Biochemist: The target is an SRPBCC family protein from Actinoalloteichus, and the stretch shown may be one domain of it: MEHQRRTTDPRDLAPPPEAGTLGLGDDGAWQILFRRHLAHPIDRVWAALSQPEHQREWLPGVRIEVRPGGSVLFDFGDEGSAEGTVAVVEAPTLLEHSWCWSDEPPSTVRWELATAADGGTELVLRHRAVDQGPAADFAVGWHGILDGLRAHLDGGTASTDHAALDVWYRAAAARS
The binder is a 70-residue minibinder, and it starts as: MSKEKYPAYMYYFMFYKAKYKIRKLAKLIKENPGSEKAEELIKELGEAIANFLELEIEYKLRVEEEKKKQ

The two are predicted to dock like this:
């Protein structure tokens, strides 16, 4: 019995928890956007993002020197590295850096934090000027990384269903 | 080749890159039909597919390891 042939319109599927969005931004470039609430104070979230000892825990193989002009490296081993440069730092609210992988045009990753009314943190991740081809794959990647950030802050482990995310984000990219 | 243990969610970007290489090679082969270059590219495509399958196996093993540490 197969339901997907009759009900596989992505509008009929519930989005994954805290799913991001894909599409054209207001500047006409493709972007990936995530909005997450973290039940931790902004200084705790900022430390996880900006301090090397924390980065090594939830982002092994990643080094972000959080200062203007600092280097950015996402090392994926034999698959290569994404590299960039930090453009903006305004602790504890803003980190913006470039992203360049292989011969792809550079894109921009922006991390914004704000104190929420309940004392937690609102996080916005925006990957702007992303090439349309990899956008769905990058969205799956960022979704998993953000689940990892929450798990690190909570002292737990992330549980992310890659196959379900892949289906959802590919459908989302095709609709945009 | 990395021997470091990445969290399962870090593999998602690796999957993209491995699949990108496969698609790029397939495109080049289609643009050069019946040539000696195409034969060389087909060998490279086979290795790229093998690498992708190895990444999928590593990912699945990592997911199972992470479940057991709960």
């Amino acid at each position: 019995m197969e339901h997907q042939r009759r009900t596989t319109d992505p509008r009929d599927l519930a989005p994954p928890p805290e799913a991001g969005t894909l599409g054209l931004g207001d500047d006409g470039a493709w972007q990936i956007l995530f909005r997450r609430h973290l039940a931790h104070p902004i200084d705790r979230v900022w430390a996880a993002l900006s301090q090397p000892e924390h980065q090594r825990e939830w982002l092994p193989g990643v080094r972000i020197e959080v200062r203007p002009g600092g280097s950015v490296l996402f090392d994926f081993g034999d698959e290569g590295s994404a590299e960039g440069t930090v453009a903006v730092v305004e602790a504890p609210t803003l980190l913006e850096h470039s992203w360049c992988w292989s011969d792809e045009p550079p894109s921009t990753v922006r991390w914004e934090l704000a104190t929420a009314a309940d004392g937690g943190t609102e996080l916005v991740l925006r990957h702007r000027a992303v090439d349309q081809g990899p956008a769905a794959d990058f969205a799956v990647g960022w979704h998993g990384i953000l689940d990892g950030l929450r798990a690190h802050l909570d002292g737990g482990t992330a549980s992310t269903d890659h196959a379900a995310l892949d289906v959802w984000y590919r459908a989302a990219a095709a609709r945009s | 080749m990395s021997k470091e243990k990445y969290p399962a969610y870090m593999y998602y970007f690796m999957f993209y890159k491995a699949k990108y290489k496969i698609r790029k090679l397939a495109k080049l082969i289609k643009e050069n039909p019946g040539s000696e270059k195409a034969e060389e590219l087909i060998k490279e495509l086979g290795e790229a597919i093998a690498n992708f399958l190895e990444l999928e196996i590593e990912y699945k093993l990592r997911v199972e390891e992470e479940k057991k540490k709960q």
Where on the target does it sit?

Structural biologist: Mostly along its first helix, against a patch that mixes greasy and acidic residues. The target offers F76, W99, W101, F138, W142 and I145 as hydrophobic surface, with E79, D103, E104 and D137 among them. In the starting design, the binder's F13 reaches into the aromatic group, Y9 lies near the target's G144, I145, G148 and A158, and K19 and K24 pair with D137 and D103. Helix 2 adds less, chiefly N51 and L55 at E79. All of this, structures and binding effects alike, is inferred by computation; none of it has been observed in an experiment.

Biochemist: Take the starting design as the baseline. What does Y59L do, on helix 2?

Structural biologist: Computed binding holds level, so the baseline stays. Y59 has only marginal contact with the target's T160 and H162, and L59 has no steady contact at all. The likely reason is that there is little at this position to lose.

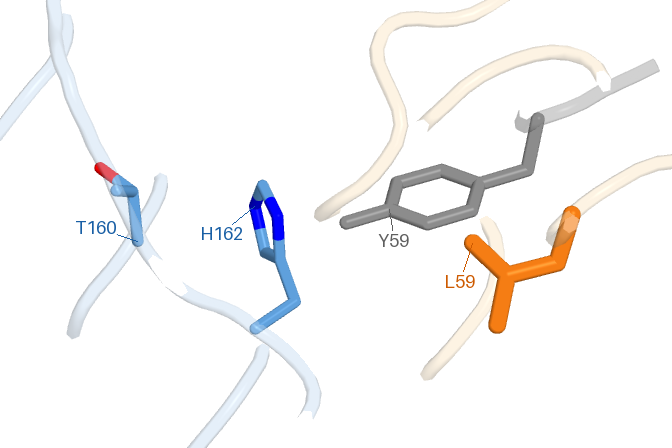
Y59L near the target's T160 and H162, with the old side chain in gray, the new one in orange and the target's residues in blue. Dashes in these pictures mark polar contacts in a single prediction; the discussion ignores those that don't recur across predictions.

Biochemist: Next, four substitutions on helix 1: F13H + Y16W + K19E + K24Q.

Structural biologist: Computed binding goes down sharply, and the baseline is kept. The model no longer places this binder with confidence, so its new contacts can't be read. What is at stake is clear from the old ones: F13 against F76, W99, W101, F138, G141, W142 and I145, Y16 hydrogen-bonded to E104, and two lysines paired with D137 and D103. K19E puts a negative charge where a positive one faced D137, which probably hurts, but the four changes can't be separated.

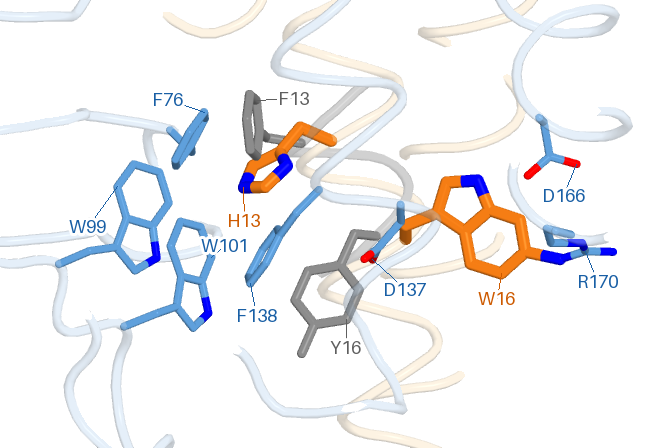
F13H and Y16W, with the target's F76, W99, W101, D137, F138, D166 and R170.

Biochemist: And Y16M by itself?

Structural biologist: No real change in computed binding, and the baseline stands. Y16 touches the target's W101, P134, D137 and F138 and hydrogen-bonds to E104. M16 keeps W101, D137 and F138 but gives up P134 and the hydrogen bond. Methionine is also large and hydrophobic, which may be why the swap costs so little.

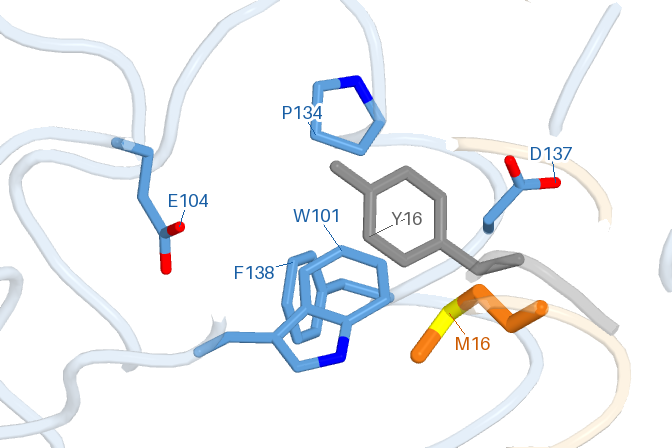
Y16M beside the target's W101, E104, P134, D137 and F138.

Biochemist: Now F13N, a single substitution in the middle of the same helix.

Structural biologist: This one takes computed binding down by a large margin, so it is not carried forward. F13 is the baseline's main contact with the target's aromatic group, from F76 and W99 through to W142 and I145. With N13 the predicted placement is lost. A small polar side chain is presumably a poor substitute for a phenyl ring among such neighbors, and here no other edit shares the blame.

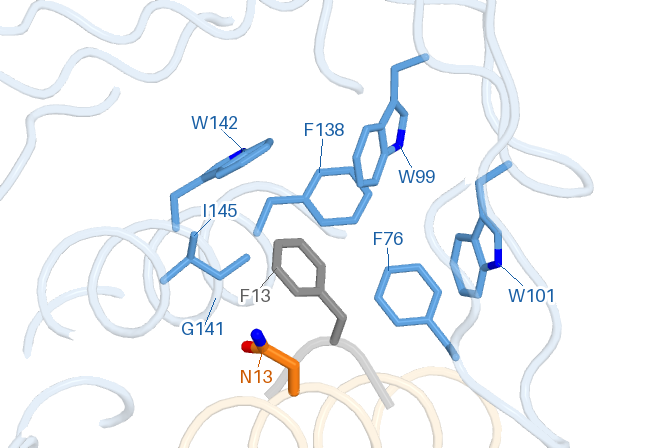
F13N, with the target's F76, W99, W101, F138, G141, W142 and I145.

Biochemist: What about Y9K + F13Y + Y16N + K19Y, all on helix 1?

Structural biologist: Computed binding falls steeply, and the baseline is unchanged. Again there is no trustworthy placement to read. Before the change, Y9 hydrogen-bonds to the backbone of the target's W58 and covers G144, I145, G148 and A158, while K19 pairs with D137. K19Y removes that positive charge and Y9K removes an aromatic ring, so either could contribute, but the set doesn't say which edit matters most.

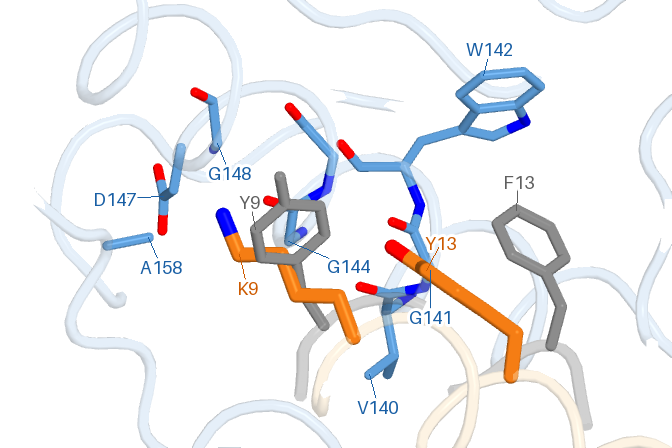
Y9K and F13Y, with the variant laid onto the earlier design's pose, near the target's V140, G141, W142, G144, I145, D147, G148 and A158.

Biochemist: Another helix 1 set: M10Y + Y12M + F15Q + Y16F.

Structural biologist: Computed binding is far lower, and the baseline holds its place. The old side chains span a wide stretch of the target: M10 on F76 and I145, Y12 on V140, G144, T160 and H162, F15 on H162, and Y16 at E104 and D137. The variant's own placement is too uncertain to interpret. Y12M and Y16F both remove hydroxyls that could hydrogen-bond, a possible cost, though nothing here isolates it.

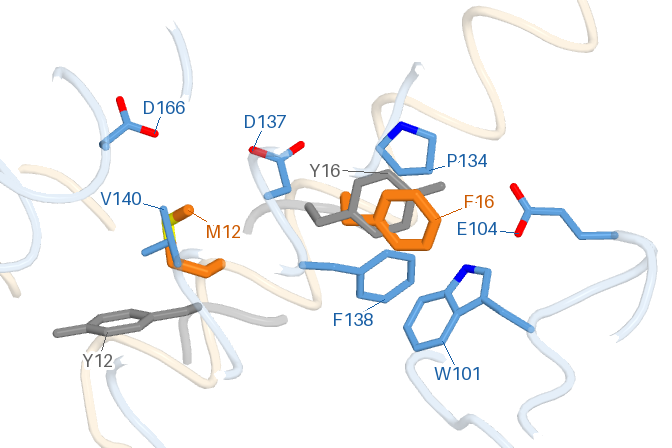
Y12M and Y16F, with the target's W101, E104, P134, D137, F138, V140 and D166.

Biochemist: Then K17H, alone.

Structural biologist: Computed binding goes up, and K17H joins the baseline. K17 lies along the target's E79 and W101 and hydrogen-bonds to S102. H17 stays on W101 and hydrogen-bonds to both W101 and E104, letting go of E79 and S102. The gain may come from an aromatic ring that can also hydrogen-bond, placed beside a tryptophan and an acid.

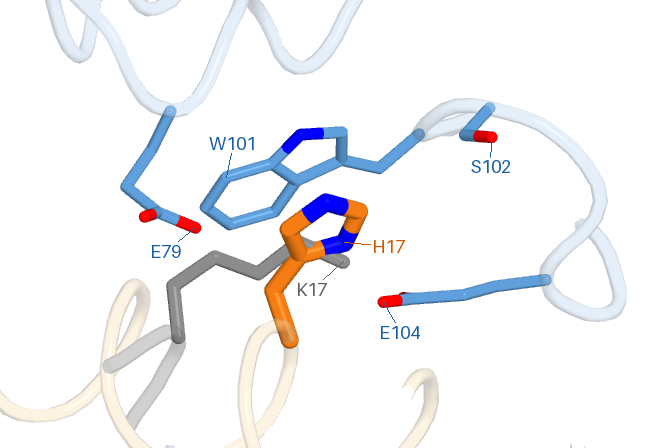
K17H, with the target's E79, W101, S102 and E104.

Biochemist: On that new baseline, E66F, toward the end of helix 2?

Structural biologist: Computed binding stays about where it was, so E66 remains. E66 only grazes the target's H162, and F66 finds no lasting contact. A hydrophobic ring can't be expected to help where it has no surface to cover.

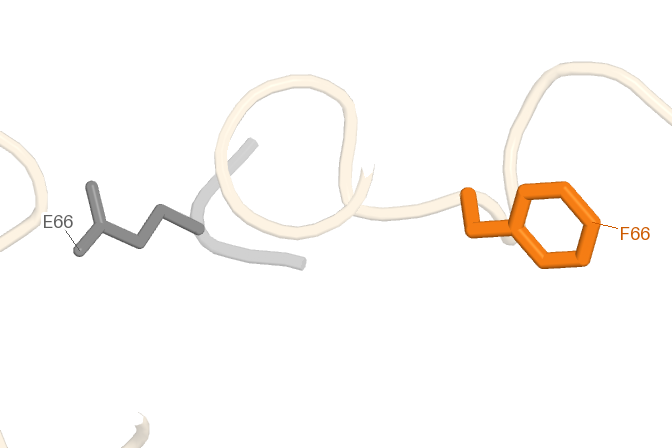
E66F, with the old binder laid onto the new pose and no target residue close enough to be drawn.

Biochemist: L55N, also on helix 2?

Structural biologist: A large drop in computed binding, and L55 is retained. Yet the contacts at this position look sound: L55 rests against the target's E79, and N55 still does, with a hydrogen bond added. Elsewhere M10 leaves F76 and H17 loses its hydrogen bond to E104, while Y9 gains contacts. Those shifts don't account for a fall of this size.

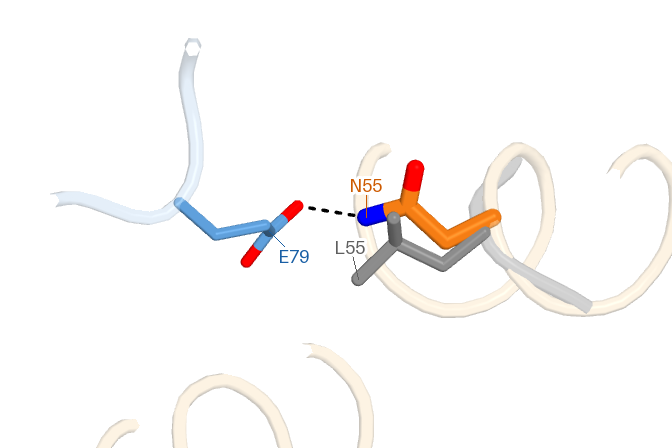
L55N at the target's E79, with the old binder laid onto the new pose.

Biochemist: Now a set across both helices: Y16I + H17I + A18V + N51H.

Structural biologist: Computed binding goes up again, and all four enter the baseline. I16 keeps the target's D137 and F138 and picks up W101, but leaves E104, G133 and P134. I17 trades the hydrogen bonds to W101 and E104 for contact with F76, E79 and G80. V18 stays marginal near E79, and H51 keeps the hydrogen bond to E79 that N51 had. The whole pose shifts as well. Two greasy side chains meeting F76, W101 and F138 may explain the gain, but the credit belongs to the set.

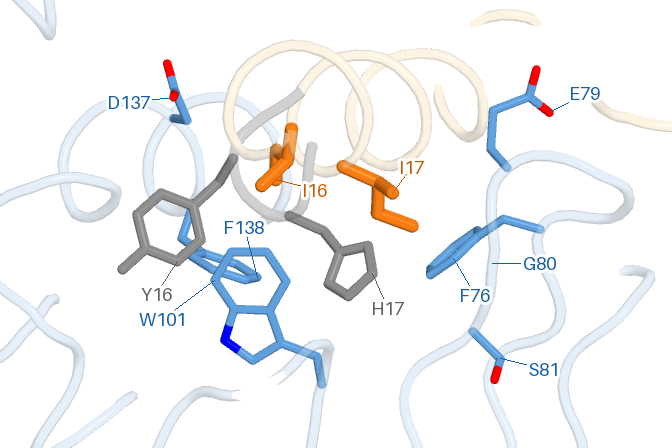
Y16I and H17I, with the target's F76, E79, G80, S81, W101, D137 and F138.

Biochemist: From there, Y9A?

Structural biologist: Computed binding drops sharply, so Y9 stays. Y9 hydrogen-bonds to the backbone of the target's W58 and covers G144, I145, G148 and A158. A9 reaches only G144. Alanine is too small to fill that space and has no hydroxyl to bond with, which probably accounts for much of the loss.

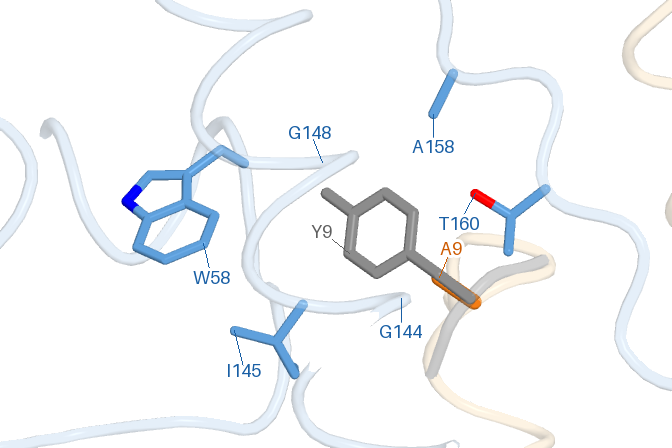
Y9A, with the target's W58, G144, I145, G148, A158 and T160.

Biochemist: K3H, in the loop before helix 1?

Structural biologist: Little or no difference in computed binding, and K3 is kept. K3 forms a salt bridge with the target's E79, while H3 has no steady contact. The prediction seems to give that one charge pair little weight.

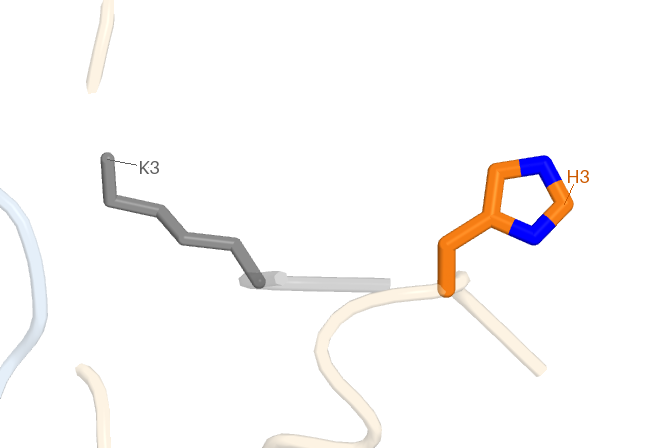
K3H, with the old binder laid onto the new pose and no target residue close enough to be drawn.

Biochemist: P7F + Y9F + I17M + Y59I?

Structural biologist: Much weaker computed binding, and none of the four is adopted. F7 adds the target's W58 to P60, and M17 holds F76 and E79 while gaining W101 and F138. On the other side, F9 loses the hydrogen bond to W58's backbone along with G148 and A158, and I59 gives up the contacts Y59 now makes with H162. Phenylalanine lacks tyrosine's hydroxyl, so Y9F is a plausible contributor, but not a proven one.

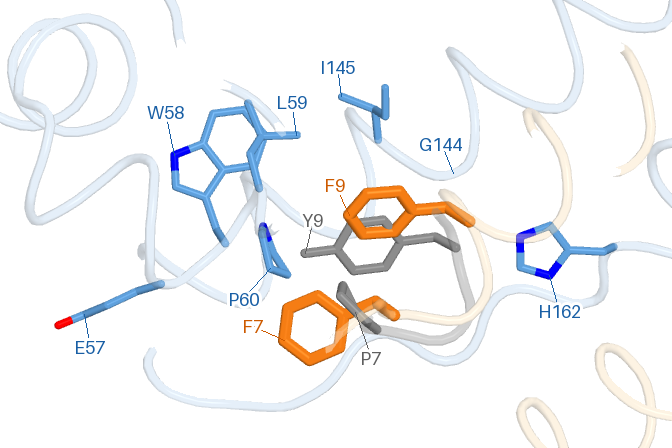
P7F and Y9F, with the target's E57, W58, L59, P60, G144, I145 and H162.

Biochemist: Y6W + Y9Q + V63Q + Q70L?

Structural biologist: Computed binding again falls a long way, leaving the baseline as it was. W6 touches the target's D75, F76 and G77 but loses Y6's hydrogen bond to D75's backbone. Q9 keeps the bond to W58's backbone yet no longer covers G144 or A158. Q63 gains a hydrogen bond to T160's backbone, and L70 stays on T157 as Q70 did. Glutamine's lack of an aromatic ring may matter at position 9, though the four edits remain tangled.

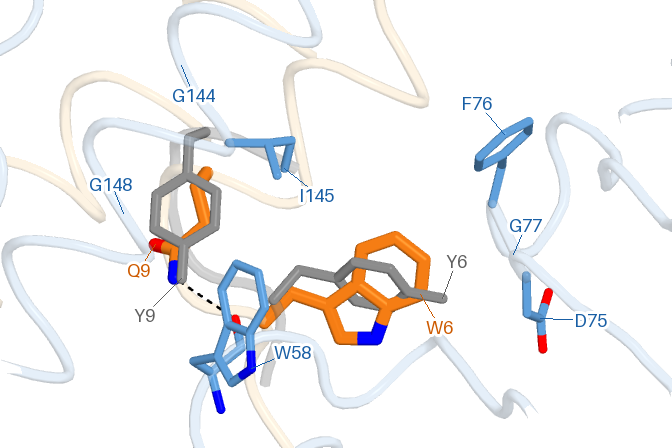
Y6W and Y9Q, with the target's W58, D75, F76, G77, G144, I145 and G148.

Biochemist: And M1I + Y12S + I16H + R23S?

Structural biologist: Computed binding is essentially unchanged, so the baseline stands. I1 stays on the target's P60. S12 keeps only V140 and gains a hydrogen bond to H162, where Y12 covers much more. H16 hydrogen-bonds to E104 and D137, while S23 drops R23's salt bridge with D137. The polar contacts at H16 may offset some of the losses, but the set can't show that.

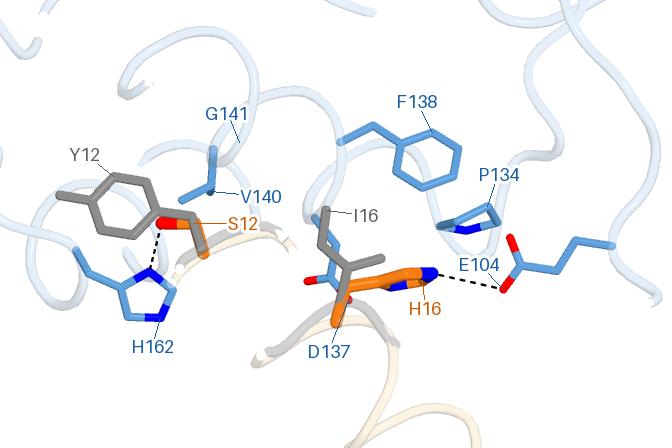
Y12S and I16H, with the target's E104, P134, D137, F138, V140, G141 and H162.

Biochemist: Which design comes out best overall?

Structural biologist: The baseline carrying Y16I, K17I (by way of H17), A18V and N51H. Its computed binding is far above the starting design's, and its predicted interface is confident. The sequence is: MSKEKYPAYMYYFMFIIVKYKIRKLAKLIKENPGSEKAEELIKELGEAIAHFLELEIEYKLRVEEEKKKQ

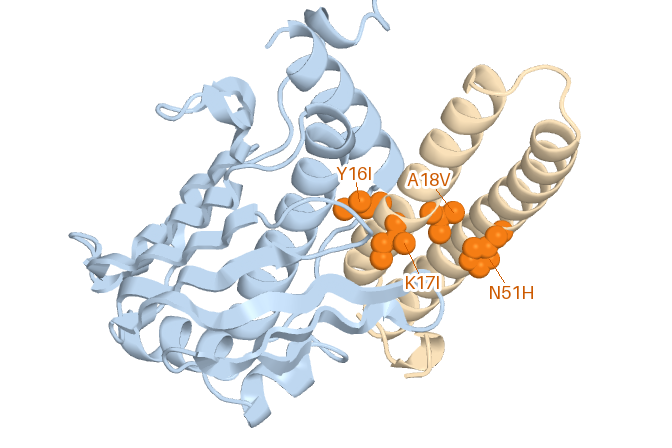
The whole final complex, with the target in pale blue, the binder in pale orange and the side chains that differ from the start as orange spheres.

Biochemist: So what does this target want from a binder?

Structural biologist: The predictions favor a first helix that brings large hydrophobic and aromatic side chains to the target. Position 13 wants phenylalanine among F76, W99, F138 and W142: asparagine alone is costly, and the sets with histidine or tyrosine there also fall. Position 9 wants tyrosine, for its ring and its bond to W58's backbone. Alanine alone fails, and every set that replaces Y9 drops too.

Position 17 improves from lysine to histidine, and isoleucine does well within a winning set. Position 16 is more forgiving: methionine holds level, and isoleucine and histidine appear in sets that gain or hold. On helix 2, keep leucine at 55, even though its contacts don't explain why asparagine costs so much.

Lysines at 19 and 24 suit the acidic D137 and D103, but their replacements were only tried inside failing sets. Not every charge pair counts, as K3H shows. Positions 59 and 66 tolerate the single changes tried, so they offer little leverage. Above all, avoid shrinking Y9 or putting a small polar side chain at 13.